# Side-chain swaps in an antibody Fv against a Brevundimonas DUF6950 protein

The target was a DUF6950 domain-containing protein from Brevundimonas.

Target sequence: MHPMLKRAAATQACMDRFAFKPVEPGVRDCRDLGAHNLHHMGRSAKLLNGWKGKTWASALRYIRKQGCTDLPALIDKMGLERIPPAAALPGDLIGLPTESEGFGCSLAVALDNGRALALNPATGLIEPVTPKAFVAAWRV

Starting Fv, with heavy (HC) and light (LC) chains each numbered sequentially: VH: EVQLVQSGAEVKKPGASVKVSCKASGYTSTLQRDHWVRQAPGQGLEWIGGIISTFDVAIYRRKFQGRVTMTADTSTSTVYMELSSLRSEDTAVYYCARAKKTHLKYWGQGTLVTVSS VL: DVQVTQSPSSLSASVGDRVTITCRSSQSVLAFFGISGLSWYLHKPGKAPQLLIYEVSNRASGVPDRFSGSGSGTDFTLTISSLQPEDFATYYCMQRHFMRITFGQGTKVEIK

Predicted starting complex, target first:
């Protein structure tokens, strides 16, 4: 399959499952979004799926148990290469600003034209957003 | 910590527009949620709307939908509220507030907007 | 739209009295990703509102011990254990769910 067709299929799978649905911790959240995208891109999500908790405290304990200071460090440990956010292609991972102290970012999936499928903190839905600030991005 | 300084009092005629500014200084977080709240004479606090500048998203109370616009200039750490088609009942003190988690921790000093014939 | 109702609308009290103000929300307060919650504010004429209690029961910095908050679900209470002269003001509860905010109507606490 052509690489851009694979990226389009992966982002469509994420849109089909997550778009315009309310976030529900432990059921439908940015951990699940990231893991689902990695699966459709043919990459391991083992480190993300190892995070089984439904609370902020349990998630931070898990991240620290992996020897990581925050979620970006956990993504780095998965072996994904950091890229400039402006270089992101559909299906790459994006770290967005978050109020969840200690996490370092909220995990999102890059779409086309500078959009990302993310938790919209204003509405509480996972939906396409056009962010103006970024914490990090990773090549998938 | 954060300090919020608002623009000065305004006197307007019915049908005009007003634009109030709120400049933040001090510590800033990675996600900025700024709100506008007003109090008309003899009334309680009323939420008007809010903006998340890092996501370029604004949400307004339905009562104000179509008459209010909230914007941000991240280069100057300033948020704005513009209220159009002013009526005498829009006379109020307008506050900006910056949220932390579930609460409004930081408040501006207030801006009196008077709408009179 | 979420409705938030305070009770009473006003009360008269003397210095030293115990004061209780209640707040009821039409929608349960849920905390996930740190985005939903209930808080209490004090407001005096000519001043900006002042945060008293956040996340139901946590006192803000500099708020005296006589202020306490409690409650869960849809029903919440602000208690002032021994009213002081500076406590005569209007009190508001506020519910936040994501970006949307609803204030209660306010409770004016007056000198008896």
């Amino acid at each position: 399959m052509h690489p851009m067709l694979k990226r389009a299929a992966a982002t469509q799978a994420c849109m089909d499952r997550f778009a315009f649905k309310p976030v529900e911790p432990g059921v439908r959240d940015c951990r699940d979004l990231g893991a689902h995208n990695l699966h459709h891109m043919g990459r391991s999500a083992k480190l993300l799926n190892g995070w089984k908790g439904k609370t902020w405290a349990s998630a931070l304990r898990y991240i620290r148990k992996q020897g990581c200071t925050d979620l970006p460090a956990l993504i780095d440990k998965m072996g994904l290469e950091r890229i400039p956010p402006a270089a992101a292609l559909p299906g790459d991972l994006i770290g967005l600003p978050t109020e969840s102290e200690g996490f370092g970012c909220s995990l999102a999936v890059a779409l086309d034209n500078g959009r990302a499928l993310a938790l919209n903190p204003a509405t509480g839905l996972i939906e396409p957003v056009t962010p103006k600030a970024f914490v990090a991005a990773w090549r998938v | 910590e954060v300090q919020l300084v608002q623009s000065g009092a305004e006197v307007k005629k019915p049908g005009a527009s007003v634009k109030v500014s709120c400049k933040a200084s001090g510590y800033t977080s990675t996600l900025q949620r700024d709100h506008w709240v007003r109090q008309a004479p003899g009334q309680g606090l009323e939420w008007i709307g809010g903006i998340i500048s890092t996501f370029d998203v604004a949400i307004y109370r339905r009562k104000f939908q179509g008459r209010v616009t909230m914007t941000a200039d991240t280069s100057t750490s300033t948020v704005y509220m513009e209220l159009s088609s002013l009526r005498s009942e829009d006379t109020a003190v307008y506050y900006c507030a910056r949220a932390k988690k579930t609460h409004l921790k930081y408040w501006g000093q207030g801006t009196l907007v008077t709408v009179s014939s | 739209d979420v409705q938030v109702t305070q009770s009473p609308s006003s009360l008269s009290a003397s210095v030293g009295d115990r004061v209780t103000i209640t707040c009821r929300s039409s929608q349960s307060v849920l905390a996930f990703f740190g985005i939903s919650g209930l808080s209490w504010y004090l407001h005096k004429p000519g001043k900006a509102p002042q945060l008293l209690i956040y996340e139901v029961s946590n006192r803000a910095s500099g708020v005296p011990d006589r202020f306490s908050g409690s409650g869960s679900g849809t029903d919440f209470t602000l208690t002032i254990s021994s009213l002081q002269p500076e406590d005569f003001a209007t009190y508001y509860c506020m519910q936040r769910h994501f970006m949307r905010i609803t204030f209660g109507q306010g409770t004016k606490v007056e000198i008896k």

All structures and outcomes here were predicted by computation, and none was measured.

## Trial 1: HC T54I + LC F98Y

HC Thr54, in CDR-H2, touched target Ala133 and made a backbone hydrogen bond with target Lys132. LC Phe98, in CDR-L3, lay against target Pro121, Thr123 and Gly124. Following their swaps to isoleucine and tyrosine, predicted affinity increased over the starting design, and this variant became the reference for the next trial.

Ile54 kept threonine's contacts and added target Pro97, while Tyr98 had the same partners as phenylalanine. This trial alone could not divide the credit.

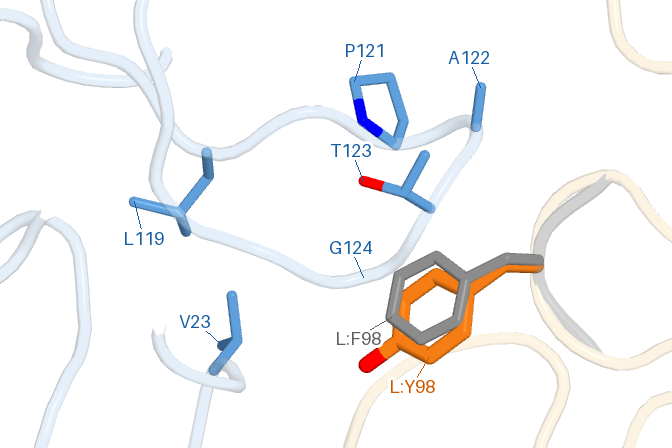
LC F98Y, with the old side chain gray, the new one orange, and target Val23, Leu119 and Pro121 to Gly124 blue. Throughout, dashed lines are the polar contacts of just the one model drawn; a bond that most other predictions lack is treated as absent in the text.

## Trial 2: HC D56G + LC Y98F

HC Asp56, in CDR-H2, formed a salt bridge with target Lys132, and LC Tyr98 rested on the target's Pro121 loop. Modelled affinity after both swaps stood far below that of the reference, which was kept.

The variant could not be placed reliably on the target. Glycine removed a charge and may have loosened CDR-H2, but no contacts were available to support either explanation.

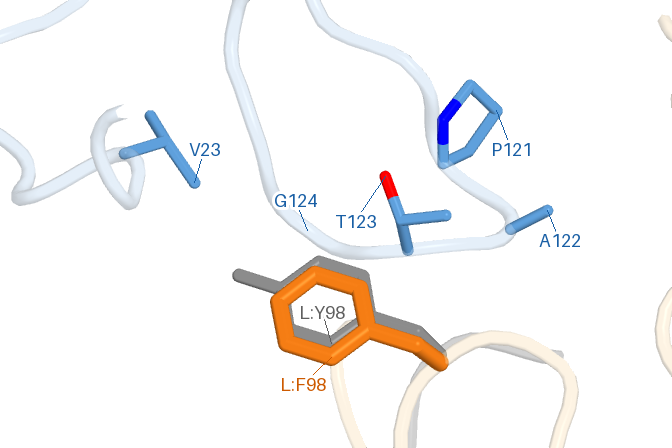
LC Y98F beside target Val23 and Pro121 to Gly124.

## Trial 3: LC Y98F

This swap only removed the hydroxyl from the ring that met target Pro121, Thr123 and Gly124. Its predicted effect was to weaken binding, so Tyr98 stayed.

Phenylalanine touched the same residues, leaving the difference unexplained. The drop was smaller than in trial 2, which suggested that HC D56G had carried a cost of its own.

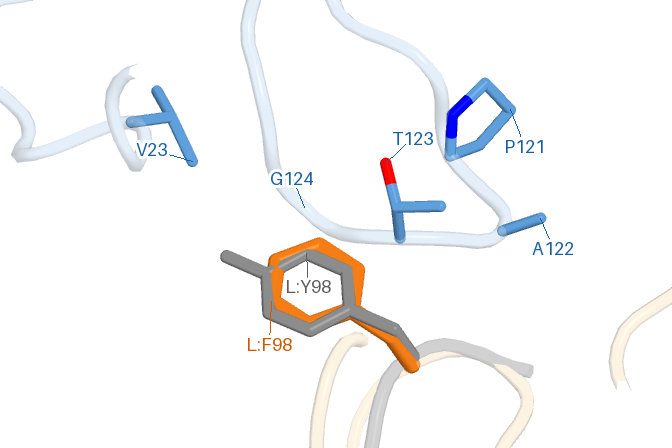
LC Y98F with target Val23, Pro121, Ala122, Thr123 and Gly124.

## Trial 4: LC M99L

LC Met99, in CDR-L3, sat against target Ala122, and their backbones were hydrogen-bonded. With leucine there, computed affinity increased over the reference, and the swap was carried forward.

Leu99 preserved those interactions, and LC Phe33 in CDR-L1 gained a contact with target Phe103. Leucine is less flexible than methionine and may have paid less to settle against the small alanine.

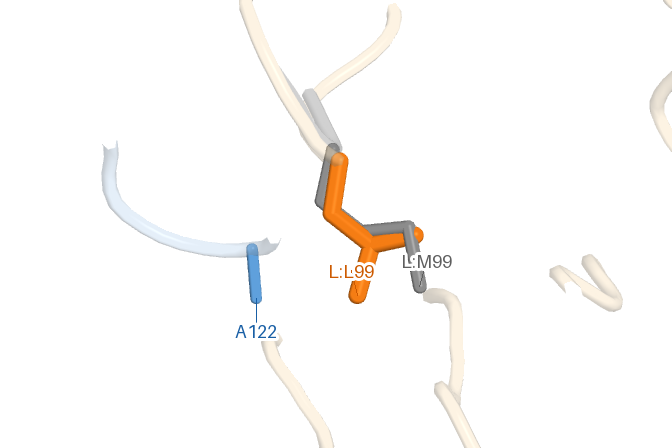
LC M99L next to target Ala122.

## Trial 5: HC I52Y + LC L99R

HC Ile52, in CDR-H2, touched target Pro121 and Ala122, and LC Leu99 met the same alanine. Predicted affinity after the swaps stood far below the reference's, and both were dropped.

No trustworthy binding geometry emerged. A bulky ring and a long, charged side chain might each have suited this small nonpolar patch poorly, but neither was tested alone.

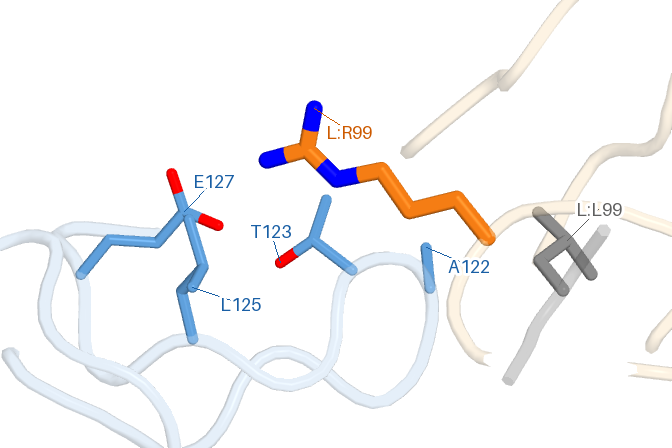
LC L99R, overlaid on the earlier design's pose, with target Ala122, Thr123, Leu125 and Glu127.

## Trial 6: HC S53Y

HC Ser53, in CDR-H2, only grazed target Lys132. Swapping it for tyrosine left predicted binding about as it was, and the reference kept serine.

Tyr53 likewise only brushed the lysine, so the ring apparently found little to engage. LC Phe33 lost its contact with target Phe103 at no evident cost.

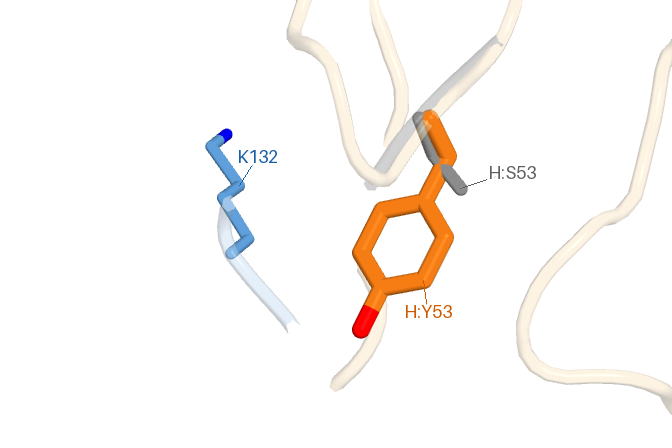
HC S53Y near target Lys132.

## Trial 7: HC F55S

HC Phe55, in CDR-H2, nestled among target Leu96, Pro121, Val129 and Pro131. Following the swap to serine, modelled affinity decreased relative to the reference, so phenylalanine remained.

The Fv adopted a different pose, with Ser55 hydrogen-bonded to the backbone of target Phe20. The ring had probably anchored the loop on a hydrophobic patch that a small polar residue could not cover.

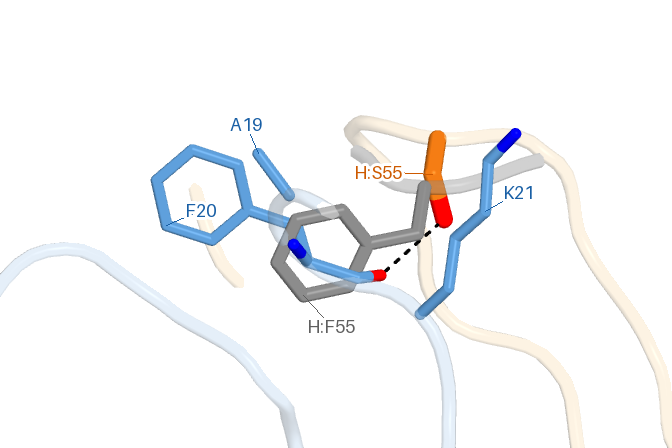
HC F55S, with the old binder overlaid on the new pose, beside target Ala19, Phe20 and Lys21.

## Trial 8: HC I54Y

HC Ile54 touched target Pro97 and Ala133 while its backbone bonded to that of target Lys132. Computed affinity with tyrosine stood below that of the reference, and the swap was set aside.

Tyr54 kept the hydrogen bond but lost the packing, and LC Phe33 traded target Phe103 for Pro25. The ring may have been too large to fit where the backbones ran so close.

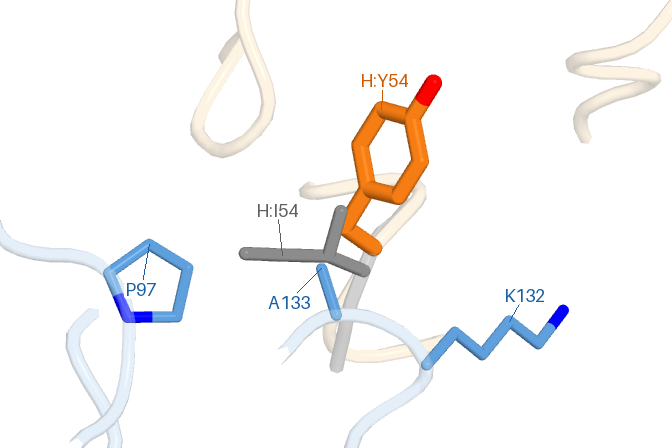
HC I54Y with target Pro97, Lys132 and Ala133.

## Trial 9: HC I54A

The same isoleucine, lying against target Pro97 and Ala133, was trimmed to a methyl group. What this did to predicted binding was strengthen it, and the variant became the reference.

Ala54 made backbone hydrogen bonds with target Lys132 and now also Ala133, although its own packing and HC Phe55's contact with target Pro131 were lost. A small side chain probably let the backbones pair more closely.

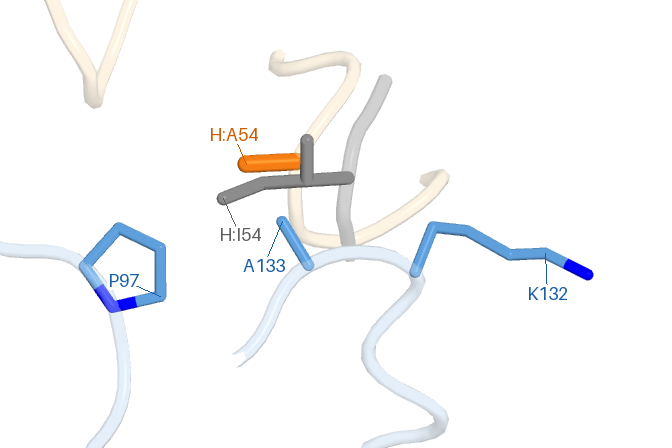
HC I54A with target Pro97, Lys132 and Ala133.

## Trial 10: HC A54N + LC L99M

HC Ala54 paired with the target backbone at Lys132 and Ala133, and LC Leu99 held target Ala122. Following these swaps, predicted affinity decreased sharply from the reference, and neither was kept.

The complex was too uncertain for its contacts to be read. Methionine had been less favorable in trial 4 yet compatible with a defined pose, so asparagine may have added to the damage by disturbing the backbone pairing.

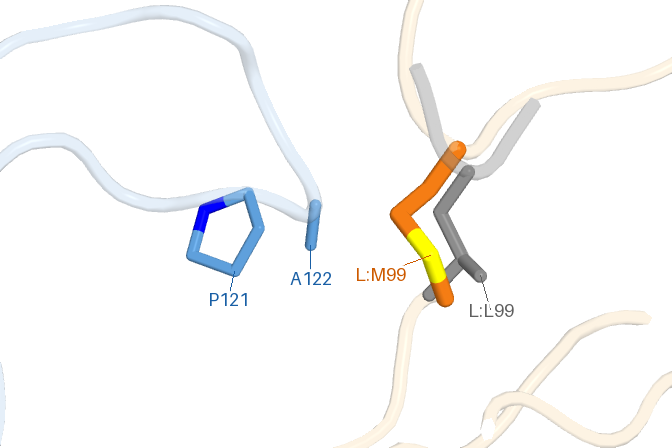
LC L99M, overlaid on the earlier design's pose, with target Pro121 and Ala122.

## Trial 11: LC Y98S

LC Tyr98 spanned target Pro121, Thr123 and Gly124. Modelled affinity after the swap to serine stood below that of the reference, which retained tyrosine.

Ser98 touched target Thr123 and hydrogen-bonded to its backbone, but no longer reached the proline or glycine. The new bond apparently did not repay the loss of the ring's broad surface.

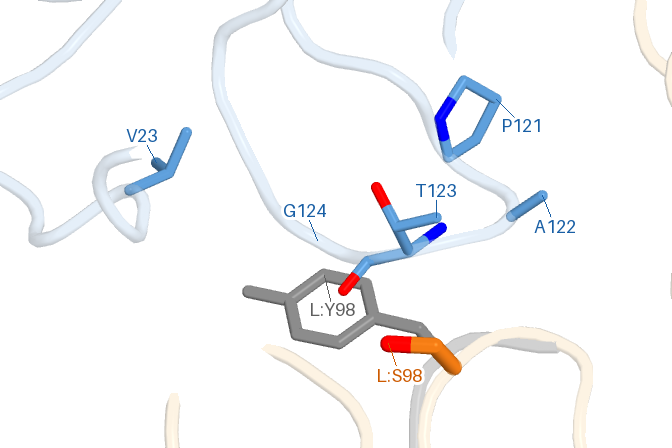
LC Y98S beside target Val23 and Pro121 to Gly124.

## Trial 12: HC R33K

HC Arg33, in CDR-H1, formed a salt bridge with target Glu99. Lysine left computed binding essentially as it was, and arginine stayed in the reference.

Lys33 lay against Glu99 and kept the bridge, suggesting that either positive side chain could serve. The salt bridge between HC Asp56 and target Lys132 disappeared, so its loss alone probably did not explain trial 2.

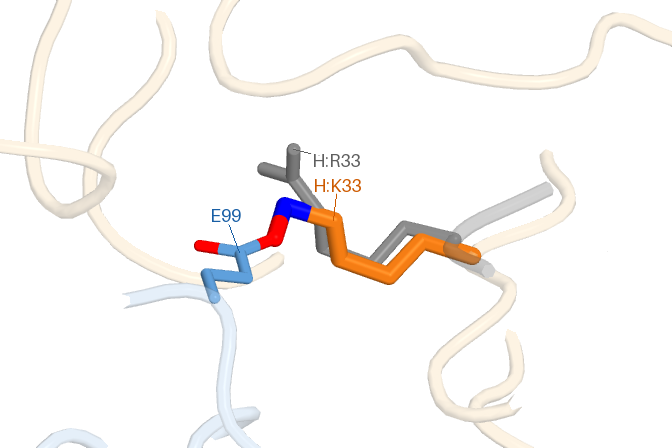
HC R33K facing target Glu99.

## Trial 13: LC Y98N + LC L99M

LC Tyr98 and Leu99 together covered the target loop from Pro121 to Gly124. With asparagine and methionine in their places, predicted affinity decreased, and the reference was unchanged.

Asn98, like serine, touched only target Thr123 and bonded to its backbone, while Met99 kept the interactions with target Ala122. HC Arg33 gained a hydrogen bond to the backbone of target Pro121, and HC Val57 lost touch with target Ala122. Given trials 4 and 11, both swaps plausibly contributed.

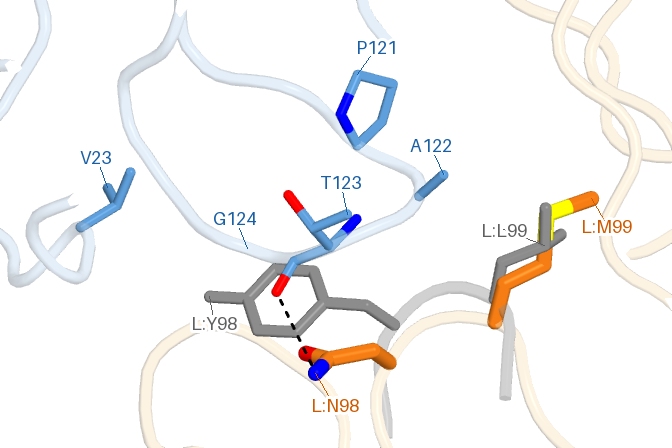
LC Y98N + LC L99M beside target Val23 and Pro121 to Gly124.

## Trial 14: HC L31F

HC Leu31, in CDR-H1, leaned on target Thr98 and Glu99. The predicted effect of phenylalanine was to strengthen binding over the reference, and the swap was kept.

Phe31 held those contacts and extended to target Pro97 and Pro121, while HC Thr30 and Ala54 also met Pro97. Aromatic rings often stack well on proline, which may explain the gain.

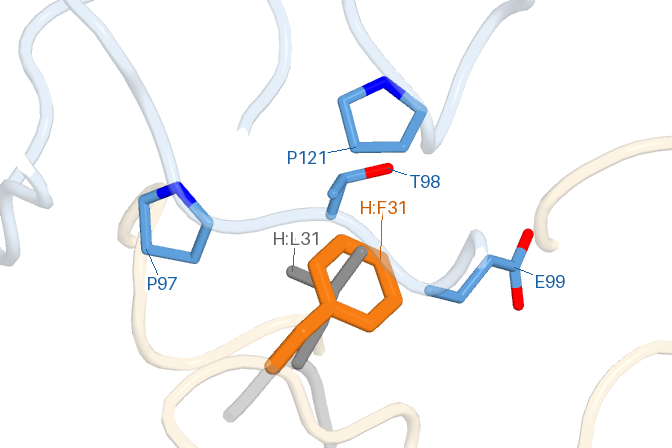
HC L31F with target Pro97, Thr98, Glu99 and Pro121.

## The combined swaps: HC L31F + HC T54A + LC F98Y + LC M99L

The trial 14 variant was the best overall, with a confidently modelled interface and predicted binding far stronger than the start's.

Final sequence: VH: EVQLVQSGAEVKKPGASVKVSCKASGYTSTFQRDHWVRQAPGQGLEWIGGIISAFDVAIYRRKFQGRVTMTADTSTSTVYMELSSLRSEDTAVYYCARAKKTHLKYWGQGTLVTVSS VL: DVQVTQSPSSLSASVGDRVTITCRSSQSVLAFFGISGLSWYLHKPGKAPQLLIYEVSNRASGVPDRFSGSGSGTDFTLTISSLQPEDFATYYCMQRHYLRITFGQGTKVEIK

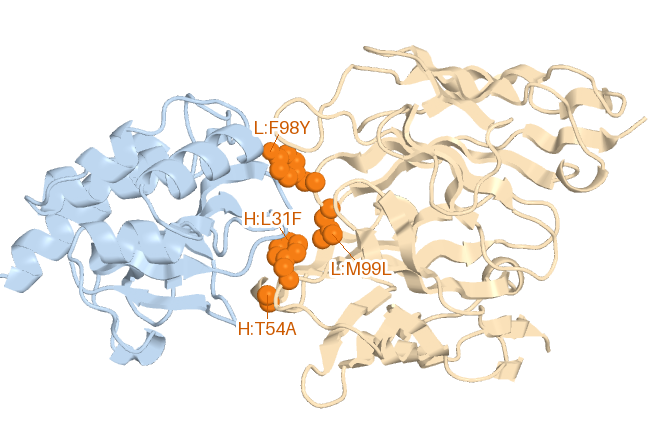
The whole final complex, with the target pale blue, the binder pale orange and side chains that differ from the start as orange spheres.

## What this target wanted from a binder

The predictions favored aromatic rings around target Pro121: phenylalanine at HC 31 and HC 55, and tyrosine at LC 98. At target Ala122 they preferred leucine to methionine at LC 99, alongside the aliphatic HC Ile52, Val57 and Ile59. At HC 54 they favored little alanine, whose backbone paired with target Lys132 and Ala133. Target Glu99 was met by positive charges from LC Arg96 and from arginine or lysine at HC 33, while HC 53 tolerated either serine or tyrosine.

The predictions argued against small polar residues at HC 55 or LC 98, and against a large ring at HC 54. Glycine at HC 56, tyrosine at HC 52, asparagine at HC 54 and arginine at LC 99 also looked risky, although each was tried only as part of a pair.